The target is a DUF4258 domain-containing protein from Desulfurococcaceae.

Target sequence: MKIRYTLHALERIHQRGIAKELVEECIRNPDRDEKLEYAHRCIKKLNDMVLIVIYRKDNDSIMILTAFKSTKSINIYRIAAFTY

Starting nanobody, numbered sequentially along the chain: QVQLVESGGGSVQAGGSLRLSCAASGSTSSIKIKAWFRQAPGKGREGVAVIGSRPYYADAVKGRFTISQDNAKNTLYLQMNSLKPEDTAMYYCAALPYLVDAGTFYDENQWDYWGQGTQVTVSS

Modelled complex:
Amino acid sequence: MKIRYTLHALERIHQRGIAKELVEECIRNPDRDEKLEYAHRCIKKLNDMVLIVIYRKDNDSIMILTAFKSTKSINIYRIAAFTY
Amino acid sequence: QVQLVESGGGSVQAGGSLRLSCAASGSTSSIKIKAWFRQAPGKGREGVAVIGSRPYYADAVKGRFTISQDNAKNTLYLQMNSLKPEDTAMYYCAALPYLVDAGTFYDENQWDYWGQGTQVTVSS
Repeated sequence: MKIRYTLHALERIHQRGIAKELVEECIRNPDRDEKLEYAHRCIKKLNDMVLIVIYRKDNDSIMILTAFKSTKSINIYRIAAFTY
Repeated sequence: QVQLVESGGGSVQAGGSLRLSCAASGSTSSIKIKAWFRQAPGKGREGVAVIGSRPYYADAVKGRFTISQDNAKNTLYLQMNSLKPEDTAMYYCAALPYLVDAGTFYDENQWDYWGQGTQVTVSS
């Protein structure tokens, strides 16, 4: 499966100091991987943080939209805070 | 590059109303999702409302606040009715250049563009 990055994703992982290798490890071996309404969310535990990768899945490829780190618990992402 | 500027904050008594505005400038055609966040003293920044294909709200404001936008004016609005002292916070406008679902709006670390904030103070 091919992993590609939008220009935005490349800029953000650079600005945030996140290695592509870490992003791709999250894709290959996530602690959580969820299909959402417009994208997928992959979460990997780090020491005192989590890595979140937002991606879109095409038939035989993955497009990384962004990645960021958070101090929030991995469990908090299970509960949507917003409703219509 | 996108710039966001909030306005419309102020002081109001409980039960009152305020309307916040967020003017966007720069490469505004690249914006796909917009949101309001707020931060009360001593607390973390929390999501209030988001508008992408449809509006979504935090439970604490549902039924009282309405997010809307005027694309011709590149302006995002937050109509705040039935204000409570616990709504006192600095309110921030935020934007993303891609579509994601409501679940990702919870994390402030995801958002790319931020305004400087406008203060809302609700007294009893």

All structures and binding outcomes here are computed rather than measured.

The first mutant is Tyr57His/Asp107Arg. The binder's Tyr57, in the CDR2 loop, pairs backbone to backbone with target Thr83, while Asp107, in CDR3, rests against target Phe68 and Tyr77 and hydrogen-bonds to Ser70 and Tyr77. With these changes, the complex is predicted to form far less readily. No reliable bound structure emerges, but a long, positive arginine may be a poor substitute for a compact hydrogen-bond acceptor. The starting design remains the running best.

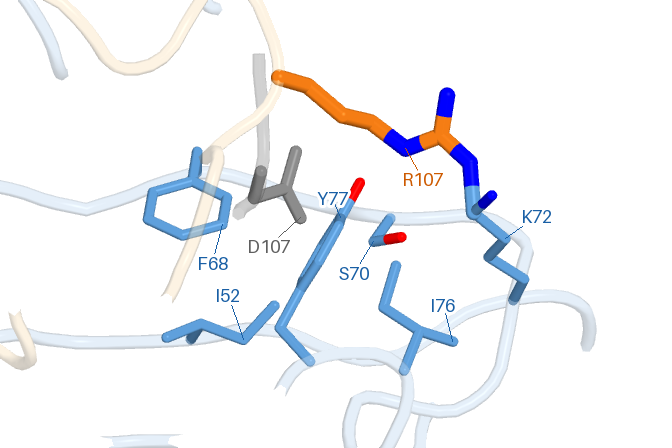
Asp107Arg near target Phe68, Ser70 and Tyr77, with the old side chain gray, the new one orange and target residues blue. Throughout, dashed lines are the polar contacts of just the one model drawn; only those that persist from model to model count as bonds in the text.

Val100Asp/Asp107Thr replaces the same aspartate, along with a CDR3 valine that grazes target Tyr38 and Ile54. Basically, the pair pushes predicted binding downward. The new contacts are uncertain, though moving a negative charge from a polar site to a greasier one could hurt at both.

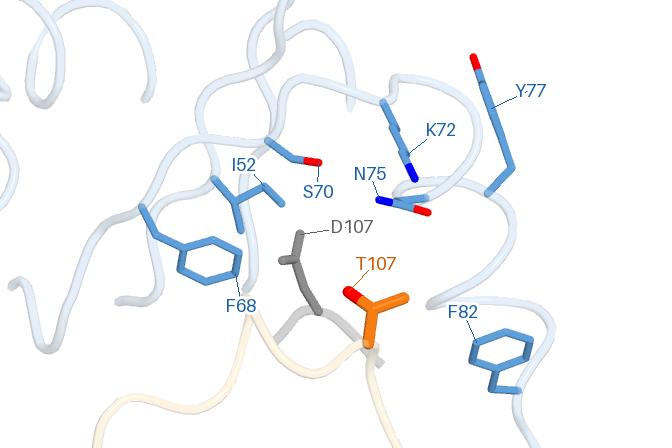
Asp107Thr beside target Phe68, Ser70 and Lys72.

Tyr57Ile/Phe105Arg/Asp107Leu/Asn109Gly revisits 57 and 107 and adds two CDR3 positions. Phe105 leans on target Phe82, and Asn109 hydrogen-bonds to target Arg16 and the Lys69 backbone. This yields a binder expected to grip less firmly than the running best. Its placement is unresolved, but neither leucine nor glycine can make side-chain hydrogen bonds, which may contribute.

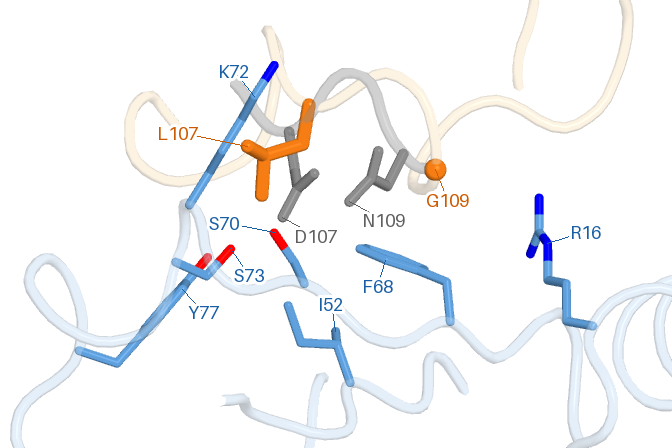
Asp107Leu/Asn109Gly with target Arg16, Phe68 and Ser70.

Tyr98Asn/Asn109Gln lengthens that asparagine and replaces a CDR3 ring lying against target His8 and Thr66. Here the changes lower predicted binding. There is no dependable model of the complex, but a small amide at 98 probably covers less surface than the ring.

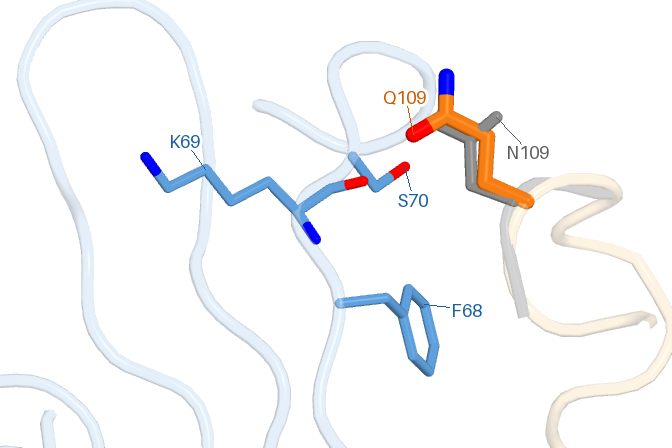
Asn109Gln near target Phe68, Lys69 and Ser70.

Ser53Thr/Tyr98Ser alters the same ring and a CDR2 serine that hydrogen-bonds to target Tyr38. The prediction is a far looser binder than the running best. With no clear structure to inspect, a reasonable guess is that serine at 98 leaves a gap beside target His8.

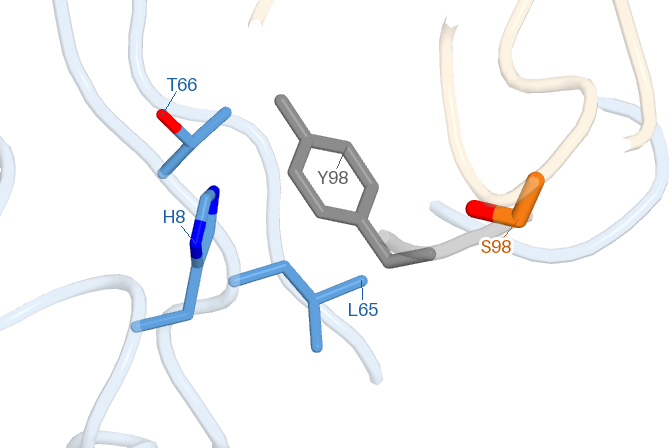
Tyr98Ser facing target His8, Leu65 and Thr66.

Tyr98His/Phe105Trp/Tyr106Pro/Gln110Pro stays within CDR3, changing the rings at 98 and 105 plus Tyr106, which touches target Ala81, and Gln110, which touches target Phe68. The set is unfavorable for computed binding and gives no trustworthy arrangement. Two prolines might distort the loop, and histidine may be too small and polar at 98.

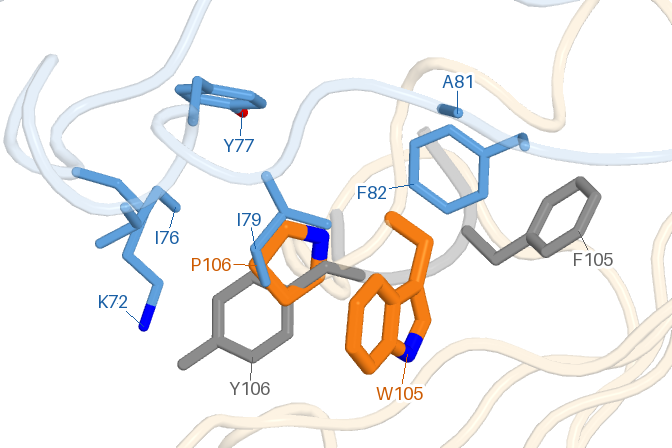
Phe105Trp/Tyr106Pro near target Tyr77, Ala81 and Phe82.

Tyr98Met/Asp112Asn pairs another replacement at 98 with a change late in CDR3, where Asp112 hydrogen-bonds to target His8 and forms salt bridges with Arg12 and Arg16. If the binder takes both, the complex is expected to form much less readily. The geometry is unknown, but neutral asparagine cannot form salt bridges, a likely cost on top of the missing ring.

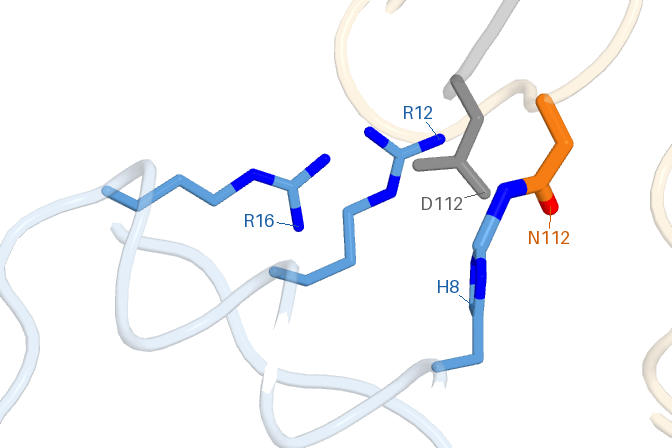
Asp112Asn among target His8, Arg12 and Arg16.

Pro55Leu/Tyr98Glu/Asp101Pro/Asp107Leu returns to 98 and 107. It also replaces Pro55 in CDR2, which brushes target Tyr84, and Asp101 in CDR3, which sits against target Leu36. Together they push modelled binding down, with no settled structure. Losing both the ring at 98 and the hydrogen bonds at 107 is a plausible cause.

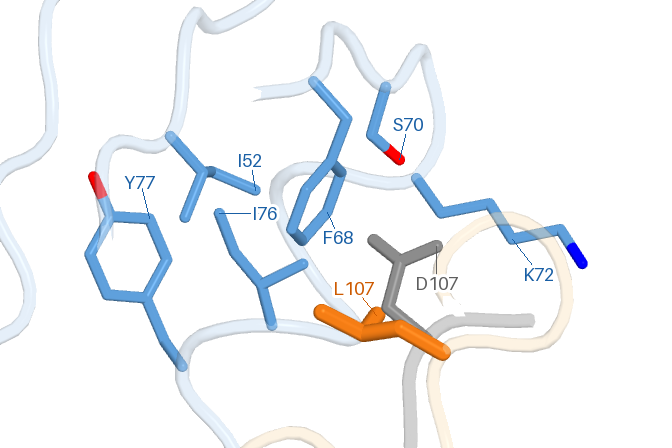
Asp107Leu beside target Phe68, Ser70 and Tyr77.

Ala102Ser/Tyr106Val/Gln110Met changes a CDR3 alanine that skims target Phe82, plus the residues contacting target Ala81 and Phe68. The resulting binder has a weaker predicted grip than the running best. Its contacts cannot be assigned reliably, so the cause stays open.

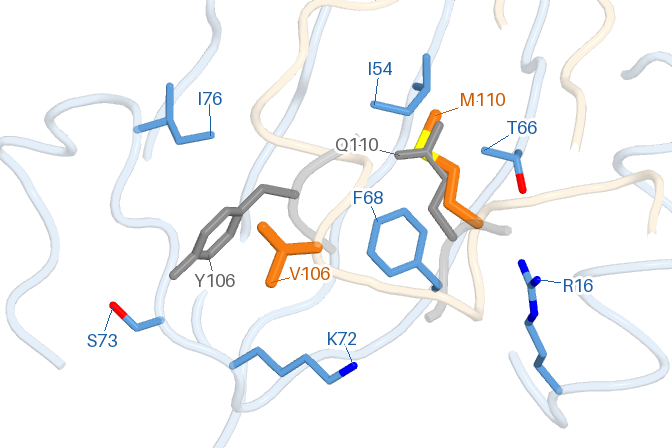
Tyr106Val/Gln110Met with target Arg16, Phe68 and Ile76.

Tyr57Ile/Ala102Leu/Tyr106Leu/Asp112Thr alters three residues along the target's tail, from Ala81 to Thr83, and the salt-bridging aspartate. Here predicted binding drops sharply. No convincing complex appears, and the lost charge opposite the target's arginines is again a suspect.

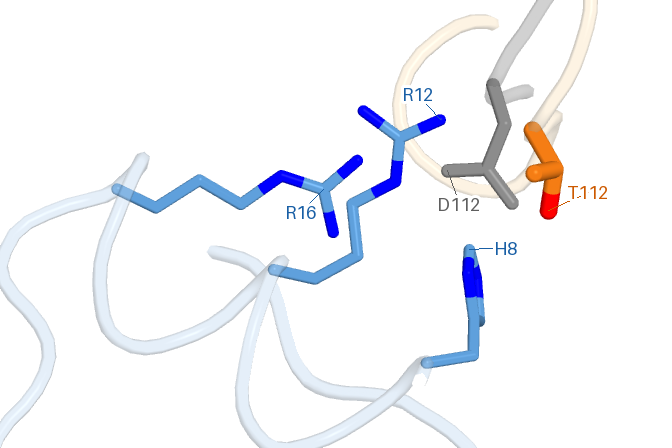
Asp112Thr near target His8, Arg12 and Arg16.

Pro55Ala/Tyr56Arg/Tyr106Pro concentrates on that tail, where the old residues meet target Tyr84, Phe82 and Ala81, respectively. The binder is predicted to be about on par with the running best. Arg56 lies along target Phe82 through Tyr84 and hydrogen-bonds to Tyr84, Pro106 contacts target Ala80 and Phe82, and Ala55 remains peripheral. The extra contacts bring no clear gain, suggesting that the tail is tolerant but offers little. The starting design stays.

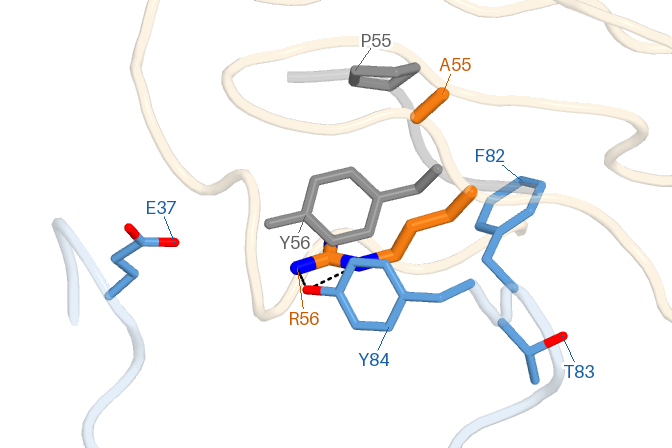
Pro55Ala/Tyr56Arg alongside target Phe82, Thr83 and Tyr84.

Tyr98Gln/Tyr113Phe replaces the ring against target His8 and Thr66, and a CDR3 tyrosine that only just reaches target Arg12. The pair is unfavorable for predicted binding. Although the bound arrangement is unclear, losing a whole ring at 98 seems likelier to matter than losing a hydroxyl at 113.

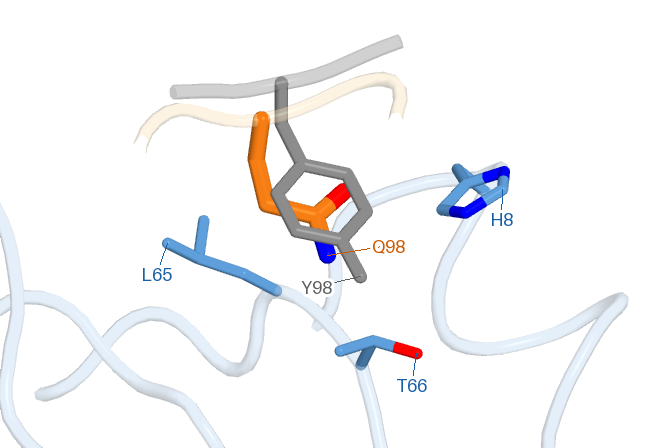
Tyr98Gln beside target His8, Leu65 and Thr66.

Ser53Asp/Pro55Ile/Asp112His changes the binder's partners for target Tyr38, Tyr84 and the Arg12 and Arg16 pair. With these in place, the modelled complex forms less readily and has no well-defined geometry. Histidine offers the arginines no negative charge, which may explain the decline.

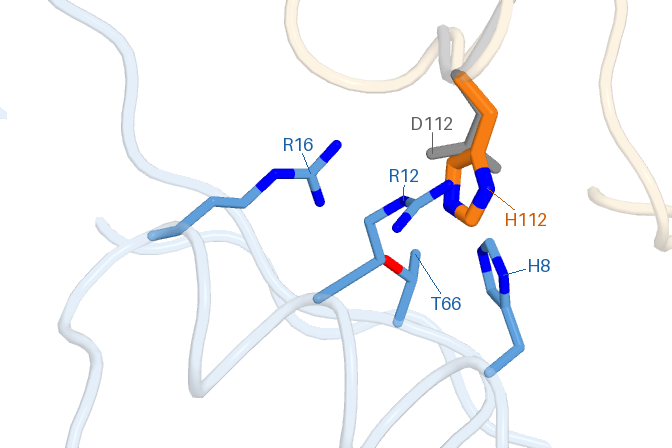
Asp112His, overlaid on the earlier design's pose, with target His8, Arg12 and Arg16.

Tyr56Leu/Asp101Phe/Asp107Thr swaps residues that touch target Phe82, Leu36 and the patch around Ser70. Basically, this sends computed binding steeply downward. The new contacts are unresolved, but threonine at 107 may again fail to reproduce the aspartate's hydrogen bonds.

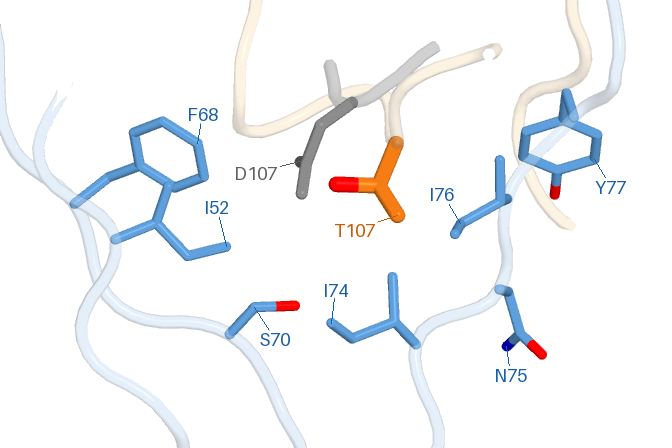
Asp107Thr near target Phe68, Ser70 and Tyr77.

Asp59Glu/Tyr98Lys/Ala102Asp changes the ring beside target His8 and two residues in glancing contact with target Ala81 and Phe82. It yields a binder expected to hold on far less firmly than the running best, still the starting design. No reliable structure results, though lysine at 98 could suffer both from lacking a flat face and from bringing positive charge toward the target's arginine-bearing helix.

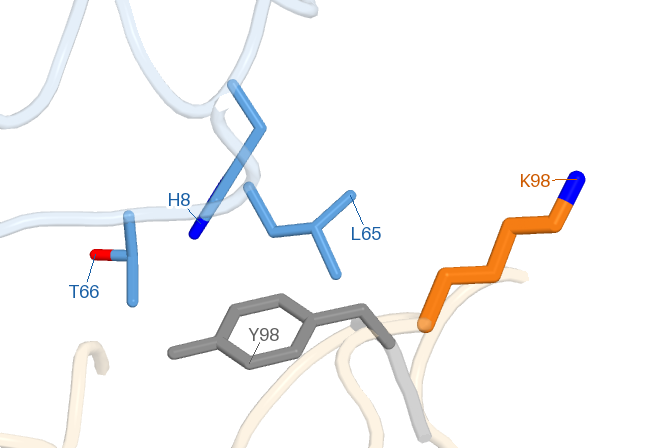
Tyr98Lys facing target His8, Leu65 and Thr66.

In Tyr98Phe/Gly103Ser/Phe105Trp/Gln110Met, all in CDR3, the old tyrosine meets target His8 and Thr66, the glycine grazes Arg41, and the other two contact Phe82 and Phe68. Here the changes raise predicted binding, and all four enter the running best.

Phe98 keeps the tyrosine's contacts and adds target Leu65. Ser103 hydrogen-bonds to target Arg41 through both backbone and side chain, while Met110 stays on target Phe68 and bonds to Arg16 through its backbone. Trp105 has no consistent contact, and the binder's Glu108 gains a salt bridge to target Lys72. Keeping a ring while adding hydrogen bonds plausibly helps, but no single change can take the credit.

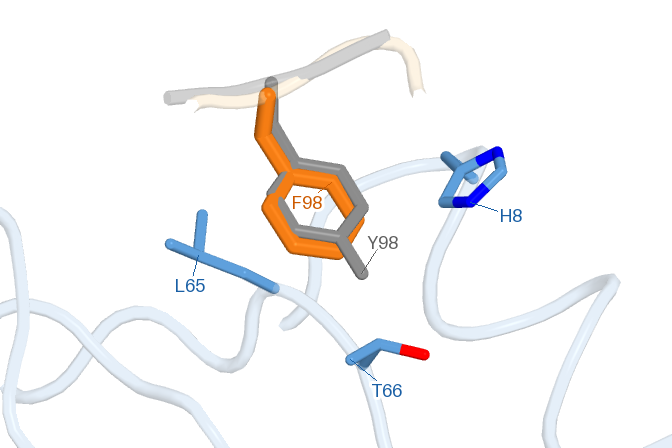
Tyr98Phe against target His8, Leu65 and Thr66.

Ser53Arg/Asp107Tyr replaces the serine bonded to target Tyr38 and the aspartate that now touches target Phe68 and hydrogen-bonds to Ser70 and Ser73. The prediction is a far tighter binder, which becomes the running best. Arg53 lies against target Tyr38, Tyr107 spreads across target Ile52, Phe68, Ser70 and Lys72, and the binder's Asn109 recovers a bond to the target's Lys69 backbone. Broader packing may outweigh the lost hydrogen bonds, though either change could be responsible.

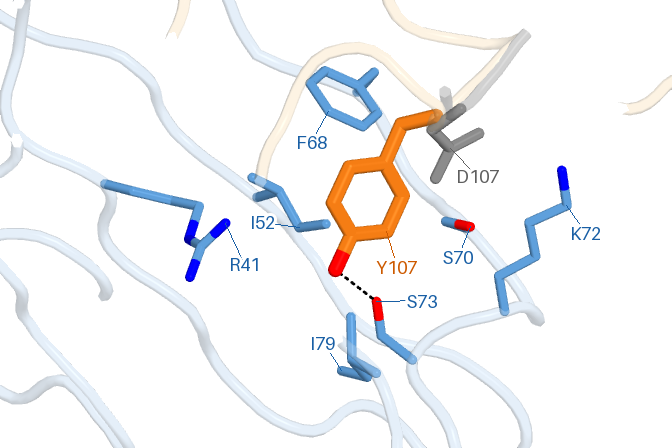
Asp107Tyr among target Ile52, Phe68, Ser70 and Lys72.

Ser103Gly/Tyr107Lys/Glu108Arg replaces that tyrosine, the serine bonded to target Arg41 and the glutamate paired with target Lys72. The combination is strongly unfavorable for predicted binding and is dropped. The structure is uncertain, but two positive side chains near target Lys72 probably turn attraction into repulsion.

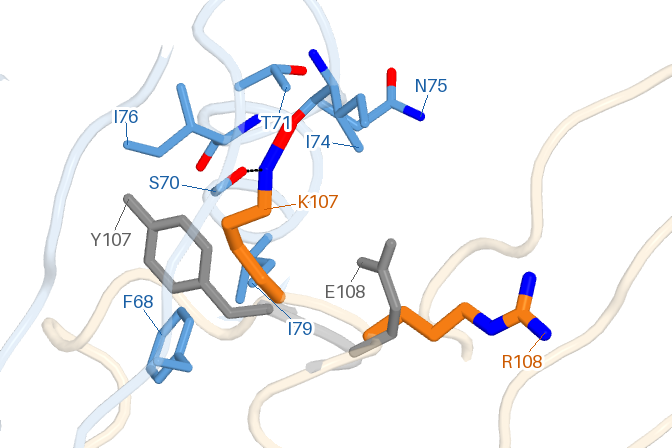
Tyr107Lys/Glu108Arg near target Phe68, Ser70 and Thr71.

Ile33Ser/Tyr107Asp/Glu108Asp changes a CDR1 residue with no lasting target contact, removes the ring spanning target Ile52 and Phe68, and shortens the acid facing Lys72. With these changes, the complex is predicted to form more readily, so they are kept. Asp107 again hydrogen-bonds to target Ser70 and Ser73, Asp108 holds the salt bridge, and Ser33 still has no steady partner. Elsewhere, the binder's Asp101 gains a bond to the target's Ala39 backbone, while some bonds to target Arg41 and Lys69 disappear. These contacts do not clearly explain the gain, but the result suggests that tyrosine at 107 is dispensable.

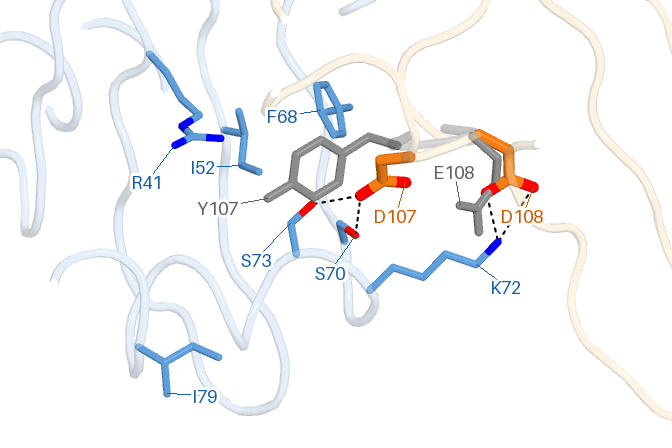
Tyr107Asp/Glu108Asp with target Phe68, Ser70, Lys72 and Ser73.

The best design overall carries Ile33Ser/Ser53Arg/Tyr98Phe/Gly103Ser/Phe105Trp/Glu108Asp/Gln110Met and is predicted to bind far better than the start.

Final sequence: QVQLVESGGGSVQAGGSLRLSCAASGSTSSIKSKAWFRQAPGKGREGVAVIGRRPYYADAVKGRFTISQDNAKNTLYLQMNSLKPEDTAMYYCAALPFLVDASTWYDDNMWDYWGQGTQVTVSS

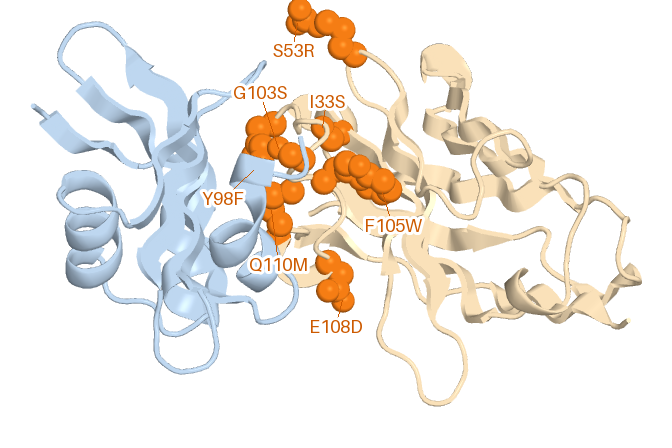
The whole final complex, with the target pale blue, the binder pale orange and side chains that differ from the start as orange spheres.

Against this target, the predictions favor an interface carried by CDR3, with acids facing the target's positive residues: Asp112 for Arg12 and Arg16, and aspartate or glutamate at 108 for Lys72. They also favor phenylalanine or tyrosine at binder position 98, beside target Leu65 and Thr66, and either a hydrogen-bonding aspartate or a broadly packing tyrosine at 107. In support, the binder's Arg53 meets target Tyr38, Asp101 the backbone from Glu37 to Ala39, Ser103 meets Arg41, and Met110 meets Phe68.

The changes to avoid appear to be removing the charge at 112, giving up the six-membered ring at 98, and placing positive charge at 107 or 108. Mutants with leucine or threonine at 107 also fare poorly, and extra contacts with the target's tail show little predicted benefit. Because every mutant combines changes, each of these preferences remains an inference.